Interviewer: What is the target, and where does the binder sit?

Designer: It is a response regulator receiver domain-containing protein from Cytophagales, and the sequence may cover just one domain. The binder, a nanobody, sits on a mostly helical patch with neighbouring loops and a short piece of strand.

Interviewer: The target's sequence is: MKKKVLYVEDDAINALVMKKLLGTHYDVSHTPDGETCLALLATEPFDMILMDINLGHGQMNGVEILHAIKNNPTTAGITVIAVTSYALPEDEQRFLQEGFSDYLAKPVDRKLLLDTLHQYLG

The starting nanobody is: DVQLQESGGGSVQAGGSLTLSCTASGLINRNGLLGWYRQAPGKERELIATINKDGREYYKDSVQGRFIITRDNTGDNTKSTVTLQMNRLKPEDTAVYYCNTFDSKTFSLTWGQGTRVTVSS

Predicted structure:
């Protein structure tokens, strides 16, 4: 059975690209916002979440969504990888301190993406 | 205290259309995610569409392009109406359809009682 990956991303083009990059290896679902992400997690299991940090003005950001996931015992164990447009070394350390399992810088390199997911999903 | 009331279910031939409506009332409707789940016979309930407070829409791949969710708030915190326009219906769309709201702070779902949709071939 393919492992299930949830991609949280507000940009429809980025979501399409990610689905095409991962779809032959993983069962990929996409949501455009944090509330929908959390609602989906309440009723379906996932092995990993790829979490865009910036989801637009007025929306839950990826750190807020992560905290909601970690505060719920039924979802707290899911591997959550940050996906970010900019990652200075101090940003990486900050994401890991918040509880992200790893991070990927945008634009995401295909080989690095697949290698990273394989590292966490086997 | 959110109350959800669905309407609009019924029987239709394949290729037809139906519109489901749901009134969500209570103190949390401004911040709540509104959506539709469905449960086909012998299957688990599945999320098929949502619309958040800012109008961002989600659709499950199986209904994308055929179903349209819309939300109409009254301009205060007491009432929202959400609709699901279902076009080009297929026999596999036969299910009980549930309106729901989700509160991300409490991680809790509130359900309507469901409305049955039957699509005959």
């Amino acid at each position: 059975m393919k492992k299930k990956v949830l991609y949280v991303e507000d940009d429809a083009i980025n979501a399409l690209v990610m689905k095409k990059l991962l779809g032959t290896h993983y069962d990929v679902s996409h949501t455009p916002d944090g509330e929908t992400c959390l609602a989906l997690l309440a009723t379906e299991p996932f092995d990993m979440i790829l979490m865009d940090i910036n989801l637009g003005h007025g929306q839950m950001n990826g750190v807020e969504i992560l905290h909601a996931i970690k505060n719920n015992p039924t979802t707290a164990g899911i591997t959550v990888i940050a996906v970010t447009s900019y990652a200075l070394p101090e940003d990486e350390q900050r994401f890991l301190q918040e509880g992200f399992s790893d991070y990927l810088a945008k634009p995401v390199d295909r080989k690095l993406l697949l290698d990273t997911l394989h590292q966490y999903l086997g | 205290d959110v109350q959800l009331q669905e309407s609009g279910g019924g029987s239709v031939q394949a290729g037809g259309s139906l519109t489901l409506s749901c009134t969500a009332s209570g103190l949390i409707n401004r911040n709540g995610l509104l959506g539709w789940y469905r449960q086909a016979p012998g299957k688990e309930r599945e999320l098929i569409a949502t619309i958040n407070k800012d109008g961002r829409e989600y659709y499950k791949d199986s209904v994308q392009g055929r179903f349209i969710i819309t939300r109409d708030n009254t301009g205060d915190n007491t009432k929202s109406t959400v609709t699901l326009q279902m076009n080009r219906l297929k026999p596999e769309d036969t299910a009980v359809y549930y309106c729901n709201t989700f509160d991300s702070k409490t991680f809790s779902l509130t359900w309507g009682q469901g409305t049955r949709v039957t699509v005959s071939s």

Numbering runs sequentially along each chain, with no antibody scheme. How should we read the results?

Designer: Structures and binding effects alike are a model's educated guesses, not measurements. Each round is compared with the working design, the best so far.

Interviewer: The first round combines D54E, R56P and Y58R in CDR2 with F107I in CDR3. What happens?

Designer: It comes out far behind in the prediction, with no reliable placement. Originally, the binder's D54 hydrogen-bonds to the target's Q59, R56 bonds to the target backbone at P32 and L55, and Y58 and F107 lie against the target's surface. Proline cannot replace arginine's hydrogen bonds, but no single substitution can be blamed.

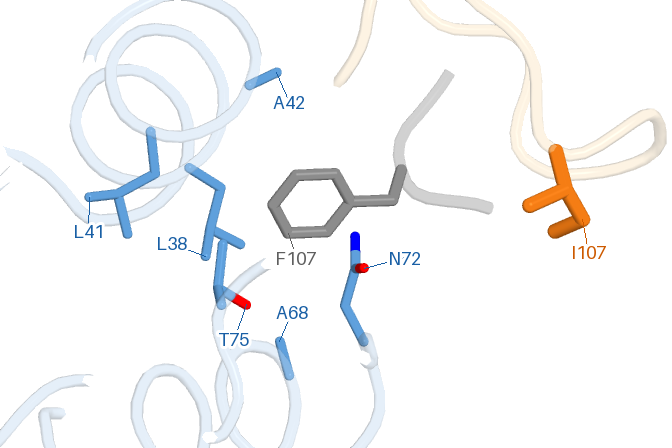
F107I laid onto the earlier pose near target L38, A42 and N72, with the old side chain gray, the new one orange and target residues blue. The close-ups each come from a single predicted structure, whose polar contacts are dashed; the text goes by what most predictions agree on, which may be fewer bonds.

Interviewer: What about N52L alone, in CDR2?

Designer: That is a much poorer predicted binder. N52 rests against the target's D33 and hydrogen-bonds to its Q59. Leucine is similar in size but cannot form that bond, and the model finds no convincing complex. This polar spot seems to need a polar partner.

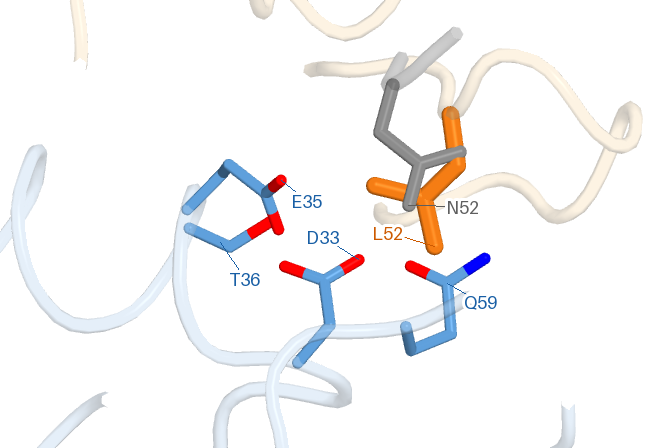
N52L beside target D33, E35, T36 and Q59.

Interviewer: And Y58N, F102Y, S104N and F107D together?

Designer: They are predicted to impair binding severely, leaving the binding position uncertain. Y58 had covered the target's T31, P32 and T36, while F102 and F107 shared its L38, and S104 lay at the margin. Replacing two rings with small polar groups plausibly costs hydrophobic contact, though the effects cannot be separated.

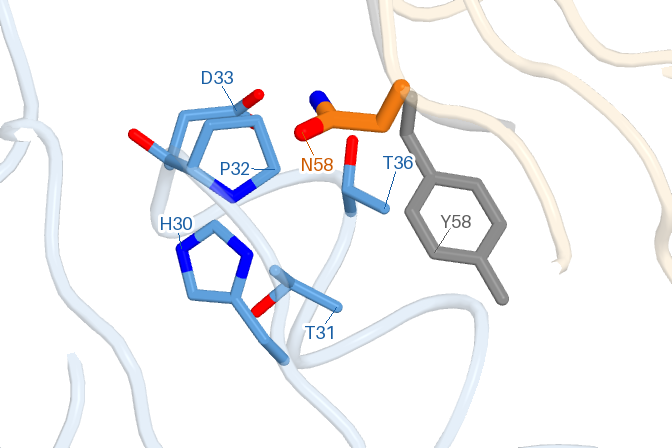
Y58N laid onto the earlier pose near target T31, P32 and T36.

Interviewer: How does F107Y fare by itself?

Designer: It comes out behind in the prediction. Phenylalanine touches the target's L38, A42, N72 and T75, whereas tyrosine keeps only N72. The binder's N52 gains a hydrogen bond to target D33, which does not compensate. The added hydroxyl probably keeps the ring from settling against the nonpolar side chains.

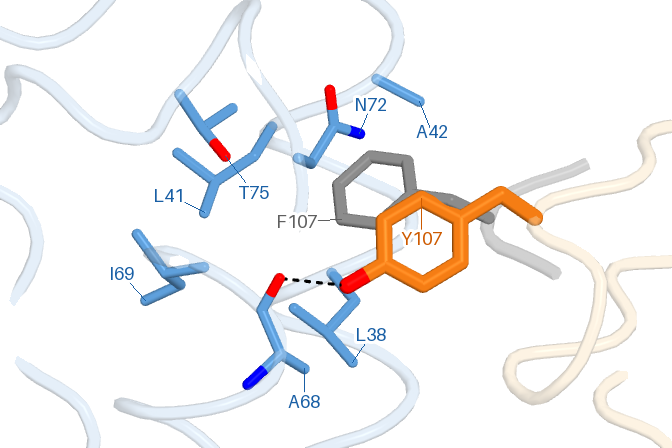
F107Y among target L38, A42, N72 and T75.

Interviewer: Next come R56G, F102Y, S104V and F107W. What is the result?

Designer: Predicted binding is far worse, and no dependable arrangement emerges. Glycine removes the side chain that reached the target's backbone, while both rings over the target's L38 grow larger. Lost hydrogen bonds or crowding could each contribute.

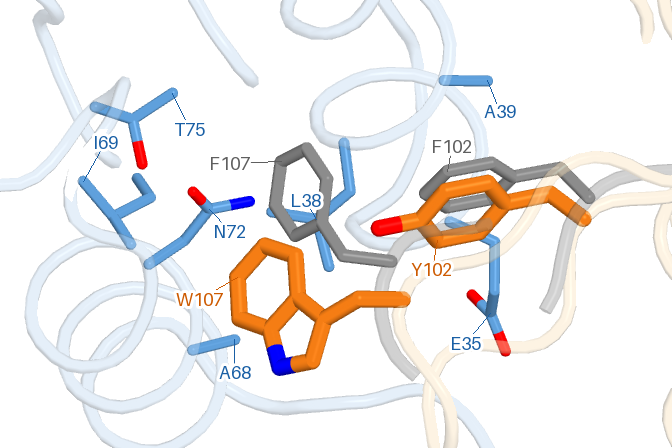
F107W and F102Y near target L38, A39 and N72.

Interviewer: What does R56S do alone?

Designer: It makes a poorer predicted binder. Arginine bonds to the backbone of target P32 and L55 and leans on Q59, but serine merely grazes P32 and D33. The binder's N52 switches its hydrogen bond from target Q59 to D33, and K53 loses its bond to the backbone of target G58. Binder L47 gains contact with target A39, yet the lost reach seems to matter more.

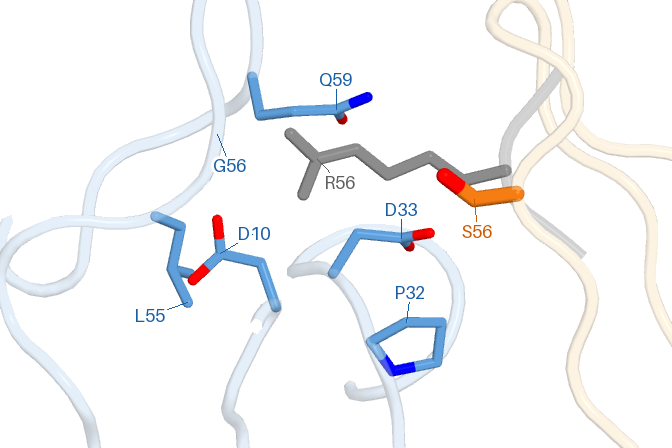
R56S near target P32, D33, L55 and Q59.

Interviewer: And Y58S?

Designer: The prediction puts it far behind, without a trustworthy complex. Tyrosine spreads its ring over the target's T31, P32 and T36. Serine offers a hydroxyl but no broad face, so the ring is probably what matters.

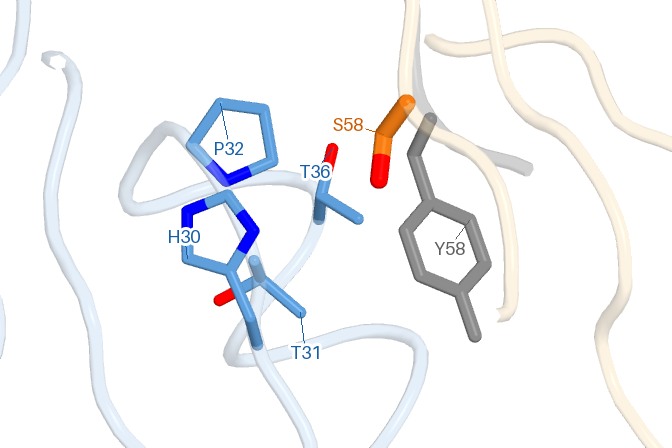
Y58S near target T31, P32 and T36.

Interviewer: Suppose L33D in CDR1 joins Y58I, F102K and F107T?

Designer: That set is predicted to impair binding greatly, and the model cannot place the nanobody reliably. The binder's L33 had rested against the target's E35, where aspartate could bring charge repulsion. Three aromatic rings also vanish, so the cause is not isolated.

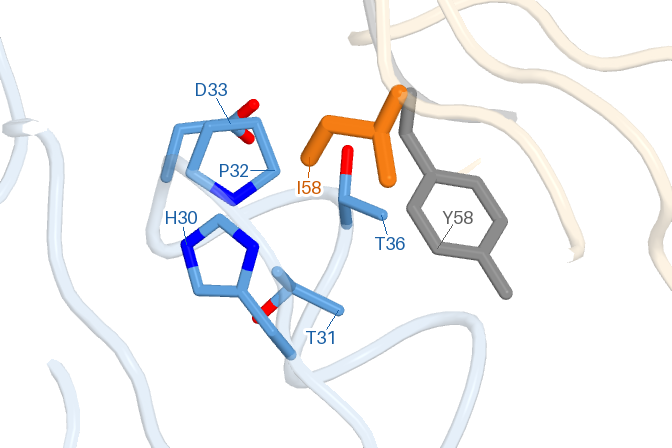
Y58I laid onto the earlier pose near target T31, P32 and T36.

Interviewer: What about T50L and D54N in CDR2, with F102V and F107W?

Designer: This is a far poorer predicted binder, with no settled placement. T50 had hydrogen-bonded to the target's T36, which leucine cannot do. The partner of target Q59 at position 54 loses its charge, and both CDR3 rings are replaced. Any of these might contribute.

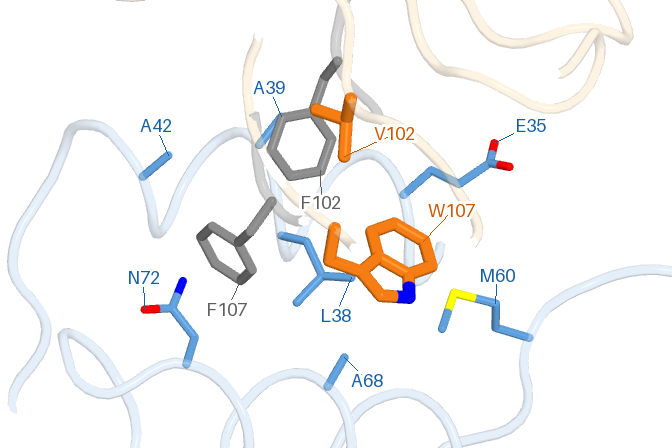
F107W and F102V near target L38, A39, A42 and N72.

Interviewer: How does S104A in CDR3 do?

Designer: It comes out ahead in the prediction and becomes the working design. Serine and alanine both just brush the target's E35, L38 and M60, so the contacts do not explain the gain. A methyl group may simply suit the neighbouring leucine and methionine better than a hydroxyl.

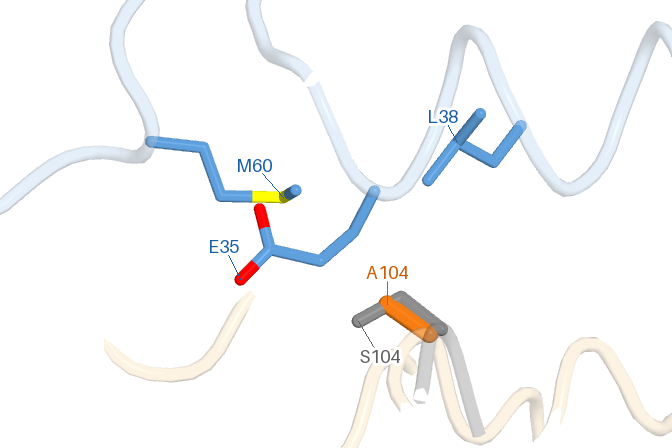
S104A beside target E35, L38 and M60.

Interviewer: On that background, what does R56K do?

Designer: It is predicted to impair binding. Lysine keeps the charge but loses the bonds to the backbone of target P32 and L55, only skimming that area. Binder N52 also loses contact with target D33, and binder K53 its bond to target G58. Arginine's broad guanidinium group, with several hydrogen-bond donors, appears to offer more than charge.

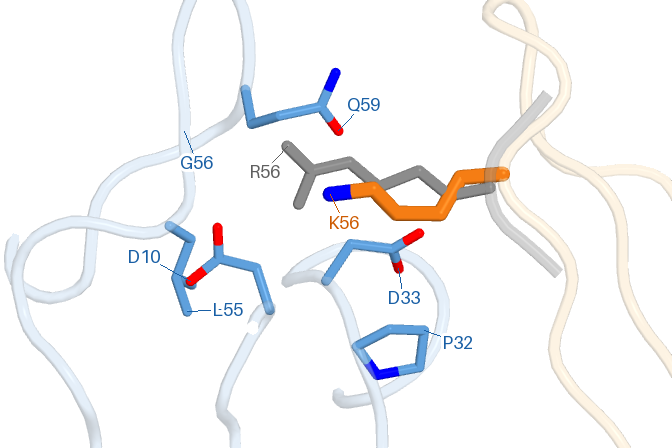
R56K near target D10, P32, D33, L55 and Q59.

Interviewer: And L33M, N52W, R56Y and L109K?

Designer: Together they come out far behind in the prediction, with no credible docking. Bulky rings replace N52 and R56, which bonded to the target's Q59 and backbone. That is a plausible cause, but binder L33, against target E35 and T36, and the peripheral L109 change too.

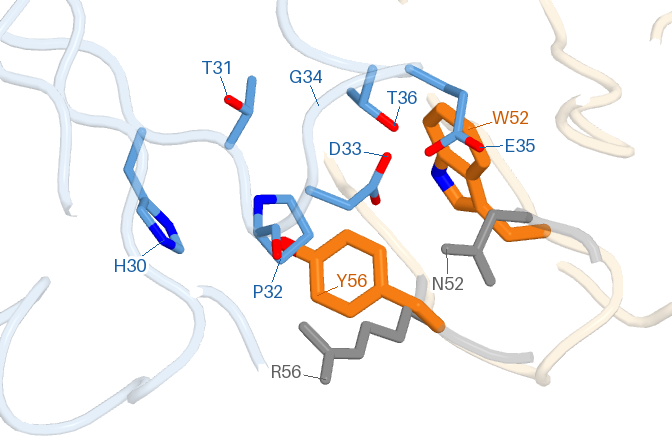
N52W and R56Y laid onto the earlier pose near target P32, D33 and E35.

Interviewer: What happens with L109Q alone, in CDR3?

Designer: It is a better predicted binder, and the working design adopts it. Leucine only grazed the target's A42 and T43, and glutamine makes no lasting contact. Binder F107 trades target A42 for A68, and framework Y37 loses a hydrogen bond to the backbone of target A39. These shifts do not explain the gain, though a polar residue may suit an exposed position.

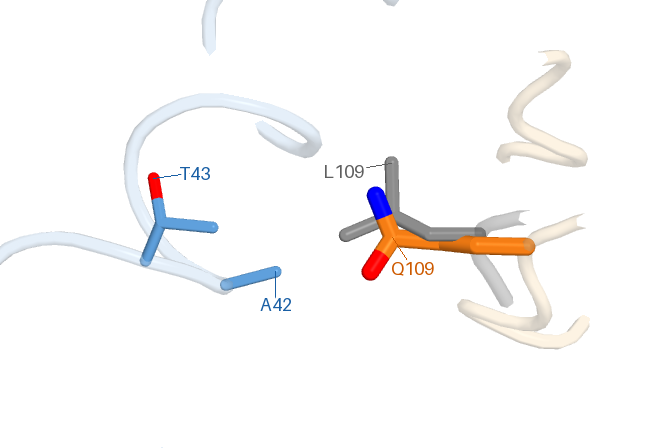
L109Q near target A42 and T43.

Interviewer: How about F102L?

Designer: In the prediction it falls behind. Phenylalanine covers the target's L38 and A39, while leucine touches E35 and A39 and leaves L38. Binder F107 swaps target N72 for M60, and R56 gains contact with target P32. The smaller side chain seems unable to span the hydrophobic patch.

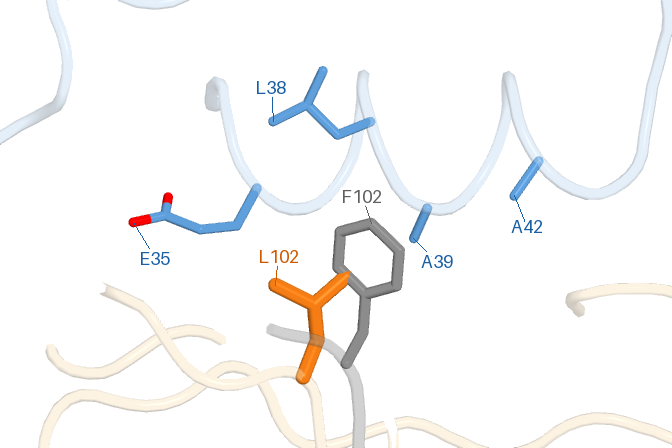
F102L near target E35, L38 and A39.

Interviewer: Now I28K and R30Y in CDR1, with D54G and, in CDR3, S108A?

Designer: These are predicted to improve binding, and all four join the working design. Binder positions 28, 30 and 108 have no stable target contact before or after. Glycine gives up D54's hydrogen bond to target Q59, while binder N52 gains one to target E35. Binder K53 loses its bond to target G58, and F107 leaves target A68. Removing an acid near an acidic surface might help, but no substitution can take the credit alone.

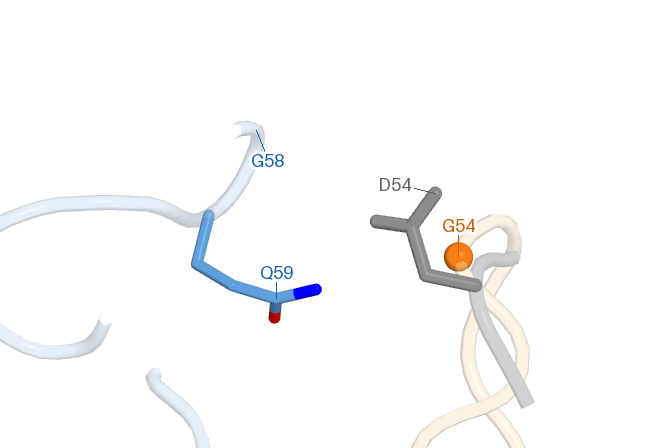
D54G beside target G58 and Q59.

Interviewer: What do L33Q, R56K, E57M and Y58S do together?

Designer: They give a much poorer predicted binder that the model cannot position with confidence. R56K and Y58S each hurt on their own earlier, so losing arginine's bonds and tyrosine's ring around target P32 could suffice. The effects of changing binder L33, against target E35, and E57, which skimmed P32, remain unknown.

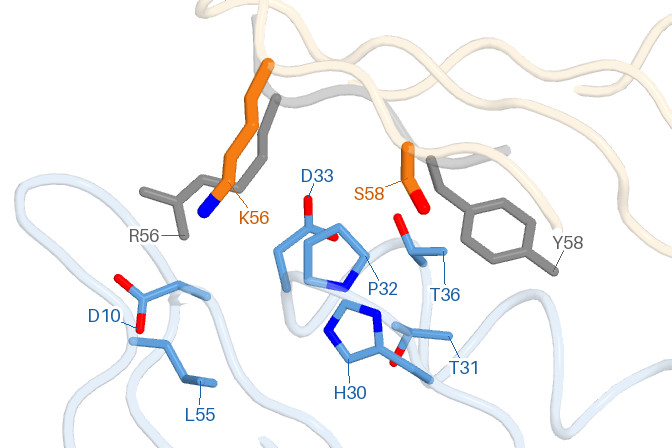
R56K and Y58S near target T31, P32, T36 and L55.

Interviewer: And F102L on the present working design?

Designer: This time it comes out far behind in the prediction. Leucine again loses target L38 and now holds only A39, while binder F107 picks up target A68. That supports the need for a ring at 102, although the contacts do not fully explain the larger penalty.

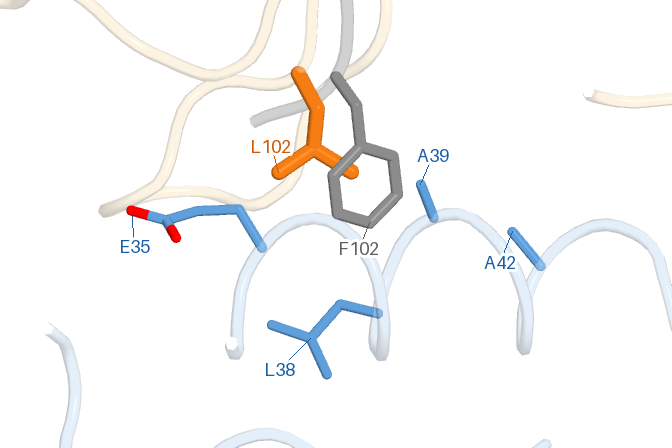
F102L near target L38, A39 and A42.

Interviewer: What about T50S, R56M, Y58F and F107S?

Designer: The combination is predicted to impair binding. Binder S50 keeps the bond to target T36, and F58 retains tyrosine's contacts while adding target L40. M56 lies against the target's D10, P32, D33 and Q59 but forms no backbone bonds, and S107 abandons target L38 and scarcely reaches N72. Binder A104 gains contact with target E35, while Y37 loses target T43. The losses at 56 and 107 are likely causes, though neither is isolated.

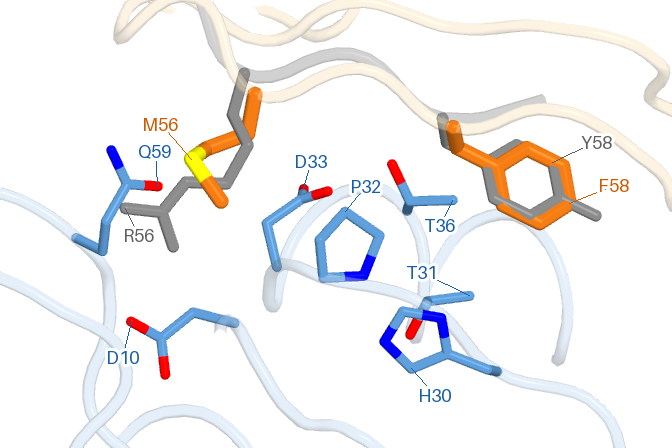
R56M and Y58F near target D10, T31, P32, T36 and Q59.

Interviewer: Which design is best overall?

Designer: The working design carrying I28K, R30Y, D54G, S104A, S108A and L109Q. It is a far better predicted binder than the start, with a confidently modelled interface.

Its sequence is: DVQLQESGGGSVQAGGSLTLSCTASGLKNYNGLLGWYRQAPGKERELIATINKGGREYYKDSVQGRFIITRDNTGDNTKSTVTLQMNRLKPEDTAVYYCNTFDAKTFAQTWGQGTRVTVSS

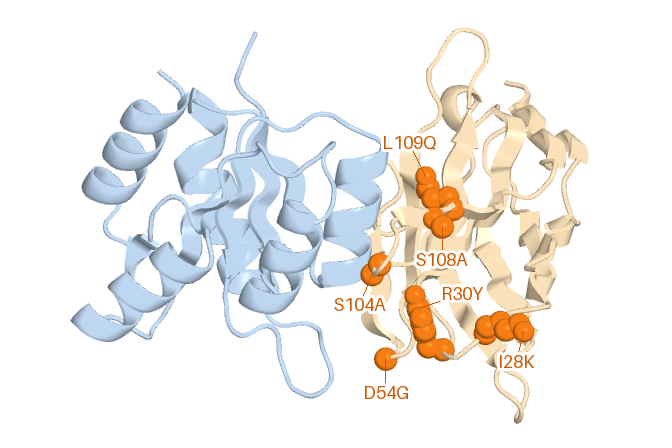
The final complex, with the target pale blue, the binder pale orange and side chains that differ from the start as orange spheres.

Interviewer: So what does this target want from a binder?

Designer: The predictions favor aromatic rings on its nonpolar surfaces: binder Y58 over target T31, P32 and T36, F102 over L38 and A39, and F107 against L38 and N72. They also favor well-placed hydrogen bonds, from binder R56 to the backbone of target P32 and L55, N52 to E35 and Q59, and T50 to T36.

Around that core, binder L33, Y37 and L47 meet target E35, T43 and L40, respectively. Framework K60 and D61 form salt bridges with target E44 and K19, though none of the framework contacts is tested by substitution.

The predictions disfavor shrinking binder positions 58 or 102, adding a hydroxyl at 107, putting leucine at 52, or replacing R56, even with lysine. The predicted gains come at the margins, with alanine at 104, glutamine at 109 and the set that includes glycine at 54, all of which leave the core side chains in place.